# Edits to a nanobody against a NifU family Fe-S cluster assembly protein

Target, a SUF system NifU family Fe-S cluster assembly protein from an unclassified Massilia: MTNAQILYQDEILKYGRQPNNRGVLADANLQLQGDSPICGDHLRLYLRVDAGRVQAVSFSSSACCALCMASASMMTDAIKGLSIAGARALREQFPAMVAGDVDAGERLQTPQLAGLRVFERIRDVPSRTECVSLSWNTLGTLLSTAHIARSNIAELAE

Starting nanobody (VHH): QVQLVESGGGSVQAGGSLRLSCAASGNISSINRMGWFRQGPGKEREGVASISRSSGGTYYTDSVKGRFTISQDNAKNTIYLQMNSLKPEDTAMYFCAGILVTRDSSGRVSIDNYWGRGTQVTVSS

This is the structural model for those sequences.
């Protein structure tokens, strides 16, 4: 496939123009700004996590290319309703697939996850990999930061 | 904006020591916890250590407890990571983070991060 064929796939164009879950989540209890120094994209990820599950999710963006928008839209659709452990597992599988791990892509077999495989060939366009990865990296960092700051979160609850 | 500048990275033999520094500048009143994350080859970025700017309370991930010490100099808006007894598995890009943990009037906890560019630590056997 040419770079244009990889980048202009119907699903990427669809979610790039009309992303799901775009906006500020009024009841979010976790949020993080994600920035890509290489491609200049920026987004903010919002989660509402209750009882160890991602109950709601959204993102907002001041500068996000079509690939970044499509990836964020599909990522937020995929993690909605998952446990934290499930969201972490998907966060590991998706970047591995983009980096060329065929087994990681094949693990995305359920109907709700199979759509993510449209990004599998982005590994052949390495200049655009960071655009696709921004939302996923932001998710990973948010979950890790919440873990490292657990004592602060518990103190605020008290 | 908050700017975070790391220094002190480099190459060292296993068993050696390094000291990382991170100086914060800009609108630093927006952060109330600072810390270190690291990312090894092919791995996700993981939290290593953090310190509350107000209370001095610390956190360490289990793999570094007893070997790494985080400290702060609030007059210089700087944190340090003393890394002793280094192992090859400590090899990673180390990122300074400014962390804001707040509670809104509804009782919800919000987290926000600011990042440095990272400094490489390489530990050879």

The site combines a helical stretch of the target, from Thr141 to Leu156, with a loop and strand running from Leu25 to Gln33. The starting binder meets the helical stretch with its framework and all three CDR loops, and CDR3 also reaches the loop and strand. Numbering is sequential along each chain and follows no antibody scheme. All structures and binding effects here, however plausible, are computed and have not been measured.

Each mutant is made from, and compared with, the baseline, meaning the best design so far.

## 1. R33K and S110G

Binder Arg33, in CDR1, packs against and hydrogen-bonds to target Asn152, while Ser110, in CDR3, rests on target Gln31. The prediction for this pair is that binding is down. The mutant cannot be placed reliably on the target. Lysine may be a poor substitute for arginine's branched hydrogen-bonding group, or glycine may loosen CDR3. Neither edit is kept.

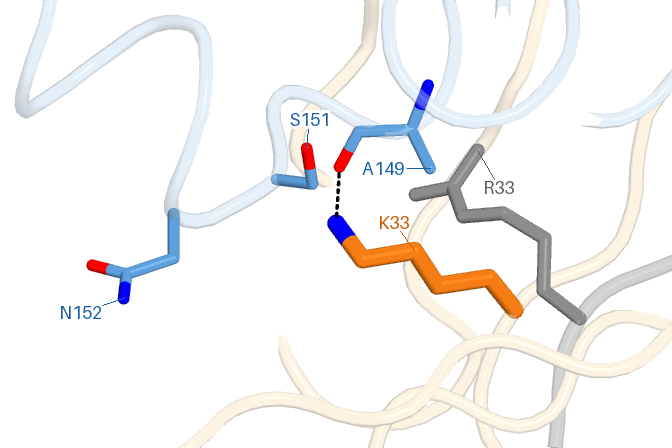
R33K, with the old side chain in gray, the new one in orange, and target Ala149, Ser151 and Asn152 in blue. Throughout, dashed lines are the polar contacts of just the one model drawn; the discussion ignores those that don't recur across predictions.

## 2. S50P and D112P

Binder Ser50, in CDR2, lies against target Ile148, and Asp112, in CDR3, forms a salt bridge with target Arg44. The pair appears to impair predicted binding severely. No dependable bound structure emerges. Proline restricts the backbone and removes its amide hydrogen, so either edit could distort the binder, and Pro112 cannot form a salt bridge. The baseline stands.

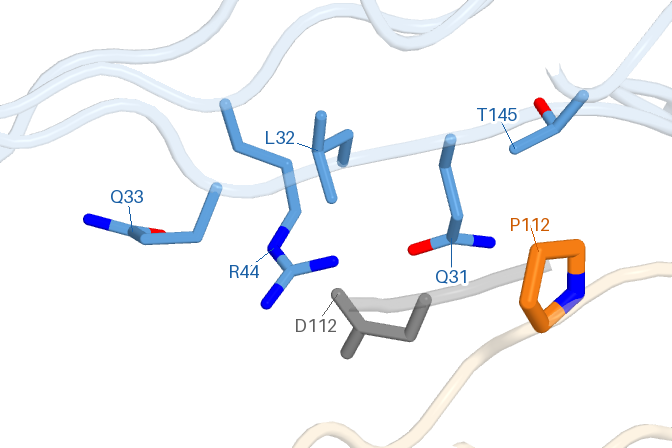
D112P beside target Gln31, Leu32, Gln33 and Arg44.

## 3. S50D and I111L

Binder Ser50 touches target Ile148, while Ile111, in CDR3, sits among target Leu30, Thr145 and Ala146. With these edits, modelled binding suffers greatly. The new contacts are uncertain. A charge beside nonpolar Ile148 is a plausible cost, though this mutant alone cannot separate the two edits. It is set aside.

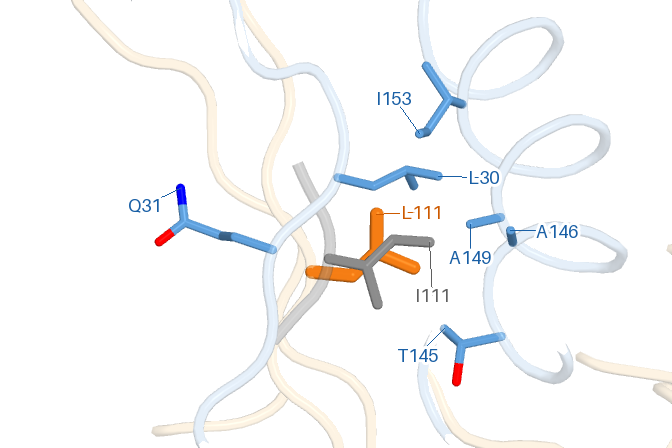
I111L among target Leu30, Gln31, Thr145, Ala146 and Ile153.

## 4. R108N and I111L

In the binder's CDR3, Arg108 lies against target Asp27, and Ile111 contacts target Leu30, Thr145 and Ala146. The computed binding call is a gain, and both edits enter the baseline.

Asn108 hydrogen-bonds to the backbone of target Ala26 and touches Ala28. Leu111 keeps target Thr145 and Ala146, exchanges Leu30 for Ile153, and forms a main-chain hydrogen bond with Gln31. Together the edits may seat CDR3 better along the target strand, though neither is isolated. Since Leu111 is acceptable here, S50D becomes the likelier cause of the loss in mutant 3.

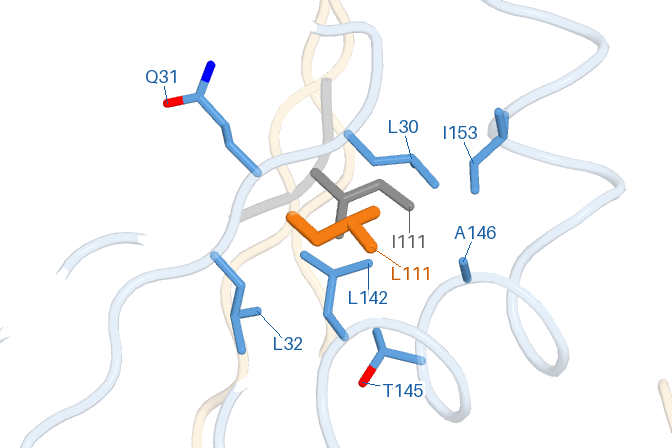
I111L with target Gln31, Leu32, Thr145, Ala146 and Ile153.

## 5. R103V and N113K

Binder Arg103, in CDR3, rests on target Leu156 and hydrogen-bonds to its backbone. Asn113, in the same loop, touches and hydrogen-bonds to target Thr145. The sequence containing both edits is predicted to bind far more loosely. Its position on the target is unresolved. Valine has no side-chain hydrogen-bond donor, and lysine may be too long to replace asparagine beside Thr145. The baseline is unchanged.

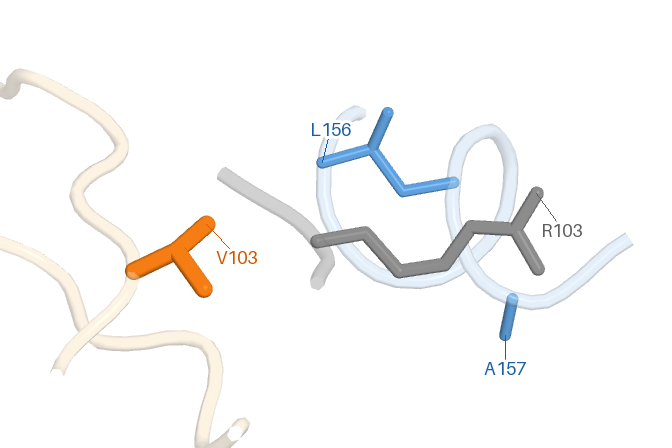
R103V laid onto the baseline's pose, near target Leu156 and Ala157.

## 6. Y59F and L111N

Binder Tyr59, in CDR2, hydrogen-bonds to target His147 and packs against His147, Ile148 and Arg150. Binder Leu111 pairs its backbone with target Gln31 and contacts Thr145, Ala146 and Ile153. The call here is that predicted binding is sharply down. The model gives no trustworthy complex. Phenylalanine lacks tyrosine's hydroxyl, and asparagine brings a polar amide to a largely nonpolar patch, so either could contribute. Both edits are dropped.

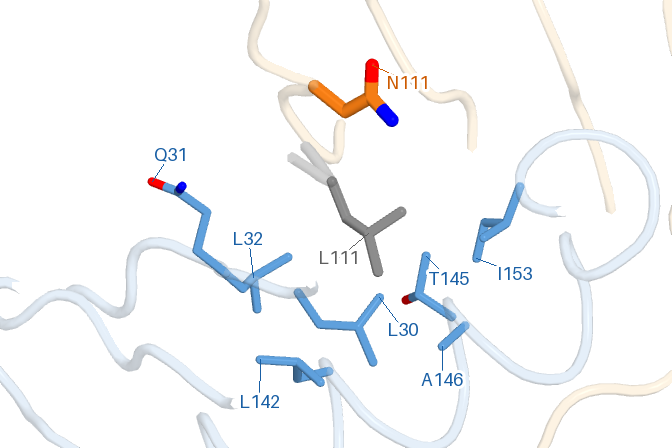
L111N overlaid on the baseline's pose, with target Gln31, Thr145, Ala146 and Ile153.

## 7. R33Y and D112P

Binder Arg33 now touches target Ala149 and hydrogen-bonds to Ser151 and Asn152, whereas binder Asp112 only grazes target Leu32 and Arg44. These edits appear to weaken modelled binding greatly. No reliable contacts can be read. A rigid ring may fail to reproduce arginine's hydrogen bonds, and proline may distort CDR3, as it could in mutant 2. The baseline stays.

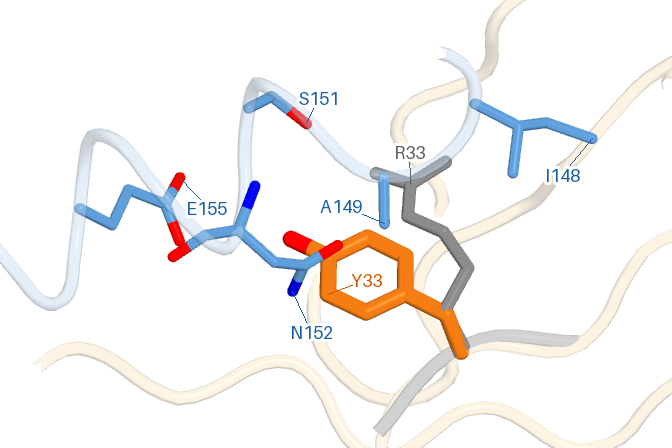
R33Y laid onto the baseline's pose, near target Ala149, Ser151 and Asn152.

## 8. I99L and V109S

Binder Ile99 contacts target Thr145 and Ile148, and binder Val109 contacts target Ile153; both edited positions lie in CDR3. For this pair, expected binding suffers heavily. The bound arrangement is uncertain. Serine probably gives up nonpolar packing against Ile153, while leucine's different branching may fit less well at position 99. Neither edit carries forward.

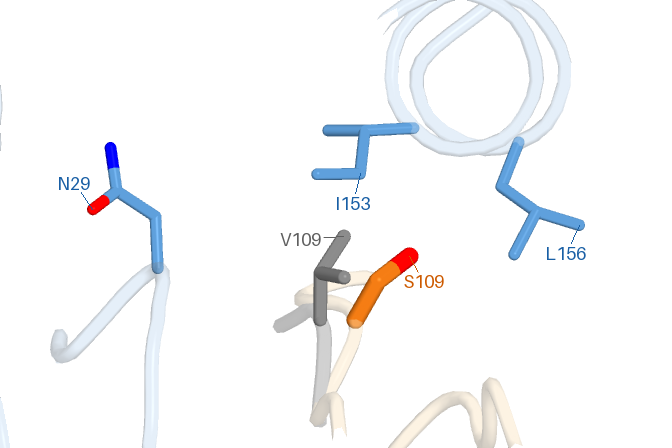
V109S overlaid on the baseline's pose, with target Asn29, Ile153 and Leu156.

## 9. T102V and R103I

In CDR3, binder Thr102 just brushes target Leu156, which binder Arg103 holds through packing and a hydrogen bond to the target backbone. The predicted binding call is a large loss. The mutant finds no well-defined placement. As in mutant 5, position 103 receives a branched, nonpolar side chain that cannot donate a hydrogen bond, which suggests a shared cause, although each case includes a second edit. The baseline holds.

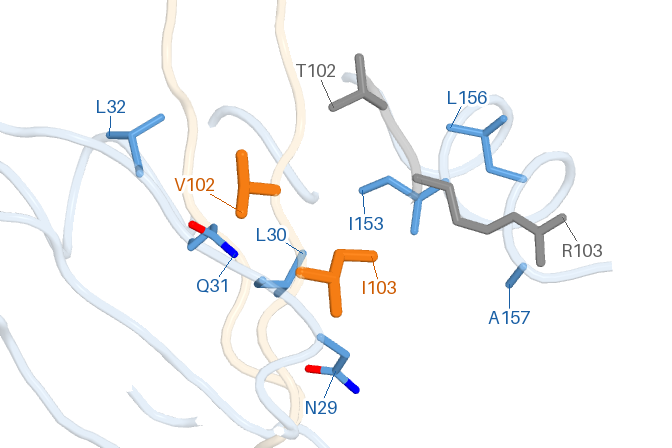
R103I and T102V laid onto the baseline's pose, with target Gln31, Ile153, Leu156 and Ala157.

## 10. S50I and Y59I

Binder Ser50 touches target Ile148 and, in this baseline, hydrogen-bonds to its backbone. Binder Tyr59 spans target His147, Ile148 and Arg150, with a hydrogen bond to His147. This sequence is computed to bind much more loosely, and its interface cannot be assigned with confidence. Isoleucine can make neither side-chain hydrogen bond and may be too bulky at position 50. The mutant is discarded.

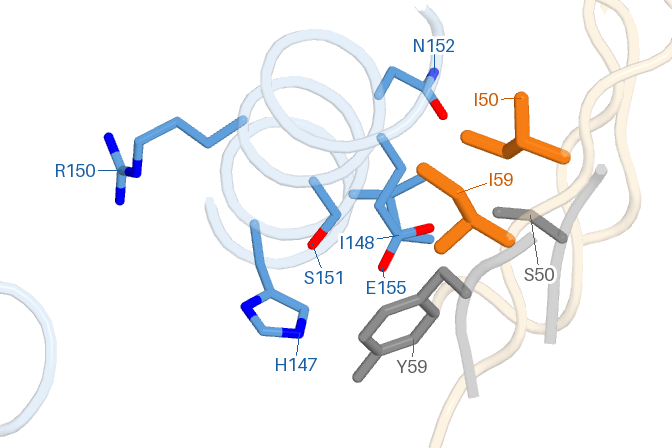
Y59I and S50I beside target His147, Ile148 and Arg150.

## 11. S50F and N113R

Binder Ser50 and Asn113 each combine packing with a hydrogen bond, to the backbone of target Ile148 and to target Thr145 respectively. The prediction is that binding is far down. No credible complex results. Both replacements are much larger than the originals, so crowding against the target helix is a reasonable guess. Neither is retained.

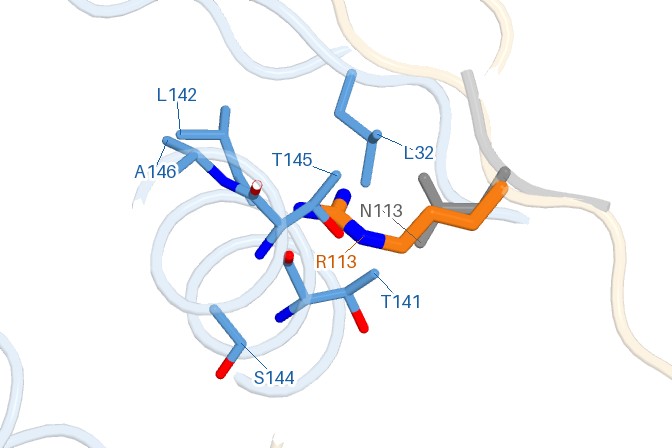
N113R overlaid on the baseline's pose, near target Leu32, Thr141 and Thr145.

## 12. R33E and Y59R

Binder Arg33 touches target Ala149 and hydrogen-bonds to Ser151 and Asn152. Binder Tyr59 hydrogen-bonds to target His147 and also lies against Ile148 and Arg150. The pair appears to impair computed binding severely, leaving the baseline in place.

Glu33 contacts target Ala149 and Arg150 and hydrogen-bonds to the Arg150 backbone, but the bonds to Ser151 and Asn152 are gone. Arg59 keeps target Ile148 and Arg150 and loses His147. In CDR3, Val101 leaves target Asn152 and Leu156, and binder Arg103 loses its bond to Leu156. Binder Val109 gains a main-chain bond with target Leu30, and binder Asn113 gains contact with target Leu32. The interface seems to shift, with the gains along the strand failing to offset the losses along the helical stretch.

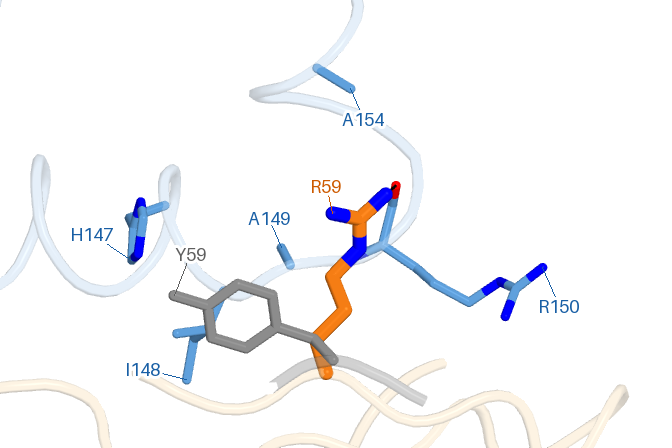
Y59R beside target His147, Ile148 and Arg150.

## 13. R103K

Binder Arg103 packs against target Leu156 and donates a hydrogen bond to its backbone. With this single edit, predicted binding improves, and Lys103 joins the baseline.

Lysine makes the same contacts as arginine, so the contacts do not explain the gain. The result does fit the idea that this position suits a long, positively charged hydrogen-bond donor, which valine and isoleucine are not.

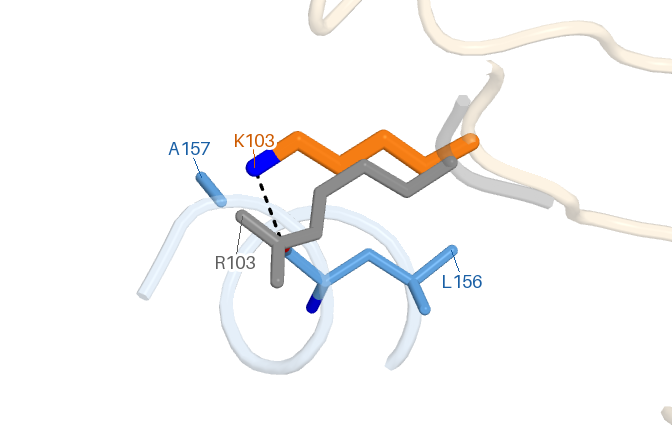
R103K next to target Leu156 and Ala157.

## 14. V101M and V109W

In CDR3, binder Val101 sits against target Asn152, Ile153 and Leu156. Binder Val109 contacts target Leu30 and Ile153 and pairs its backbone with Gln31. The modelled binding call is a heavy loss. The mutant's contacts remain undetermined. Both edits keep hydrophobic character but add bulk, which suggests there is little spare room around Ile153. Neither is adopted.

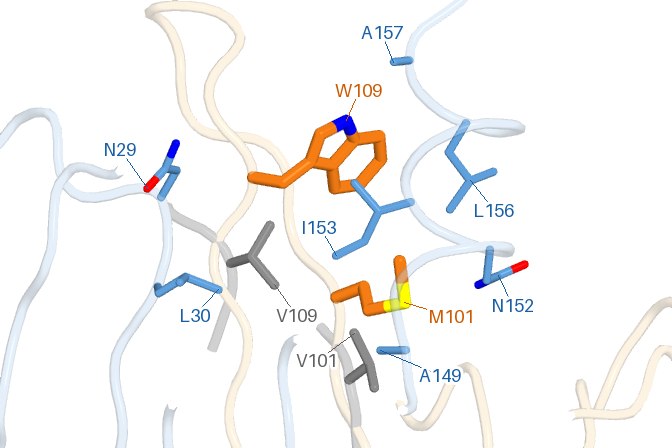
V109W and V101M among target Leu30, Asn152, Ile153 and Leu156.

## 15. Y59I and D104T

Binder Tyr59 hydrogen-bonds to target His147 and packs against it, Ile148 and Arg150. Binder Asp104, in CDR3, makes only marginal contact with target Gln31. The sequence containing these edits is predicted to bind more tightly and becomes the baseline.

Ile59 keeps target Ile148 and Arg150 but gives up His147, and Thr104 remains at the fringe of target Gln31. Elsewhere, the backbone of binder Gly47 gains a hydrogen bond to target Ser144, and binder Val109 reaches target Leu156. Binder Ile99 and Val101 lose contact with target Ile148 and Leu156 respectively. A small resettling of the interface may account for the gain, which cannot be assigned to either edit alone. The His147 bond is evidently dispensable here, pointing to L111N and S50I as the likelier problems in mutants 6 and 10.

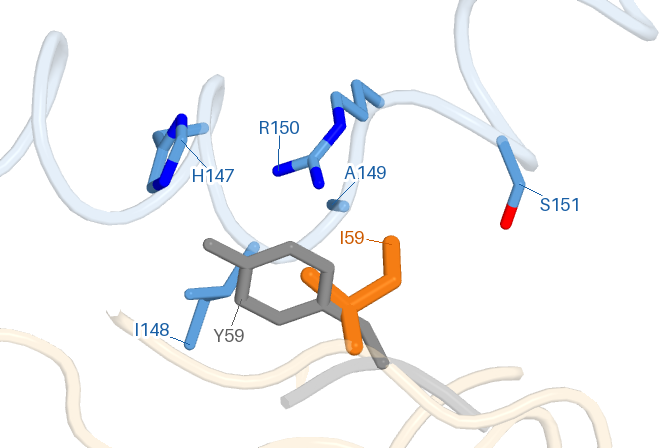
Y59I with target His147, Ile148 and Arg150.

## The resulting design

The best design is mutant 15, which carries Y59I, R103K, D104T, R108N and I111L. It is predicted to bind far better than the starting nanobody, and its interface is modelled with confidence.

Final sequence: QVQLVESGGGSVQAGGSLRLSCAASGNISSINRMGWFRQGPGKEREGVASISRSSGGTIYTDSVKGRFTISQDNAKNTIYLQMNSLKPEDTAMYFCAGILVTKTSSGNVSLDNYWGRGTQVTVSS

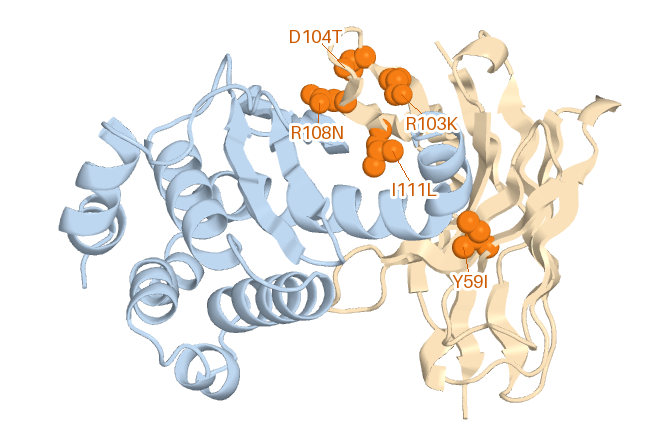
The whole final complex, with the target in pale blue, the binder in pale orange, and side chains that differ from the start as orange spheres.

## What this target wants from a binder

The predictions favor a CDR3 that lies along the target strand while presenting modest aliphatic side chains to the helical stretch. Binder Val109 and Leu111 do both, with main-chain hydrogen bonds to target Gln31 and packing against Ile153, which binder Val101 also touches. Binder Asn108 meets the target loop at Ala28. Binder Ile99 and framework Phe37 cover target Thr145, while Phe37 and Ile59 both contact target Ile148.

Around this core, the favored design keeps specific polar contacts: binder Arg33 with target Ser151 and Asn152, a small Ser50 with the backbone of target Ile148, and a compact Asn113 with target Thr145. Framework Glu44, never edited, forms a salt bridge with target Arg91. At binder position 103, a long, positive donor reaches the backbone of target Leu156, and the preference for lysine over arginine is the only one isolated by a single edit.

The cautions come from paired edits and are therefore less certain. In the binder, the predictions disfavor bulk or charge at 50, proline at 50 or 112, replacement of Arg33, branched nonpolar residues at 103, and long basic residues at 113. They also weigh against enlarging Val101 and Val109, or placing polar side chains at 109 and 111.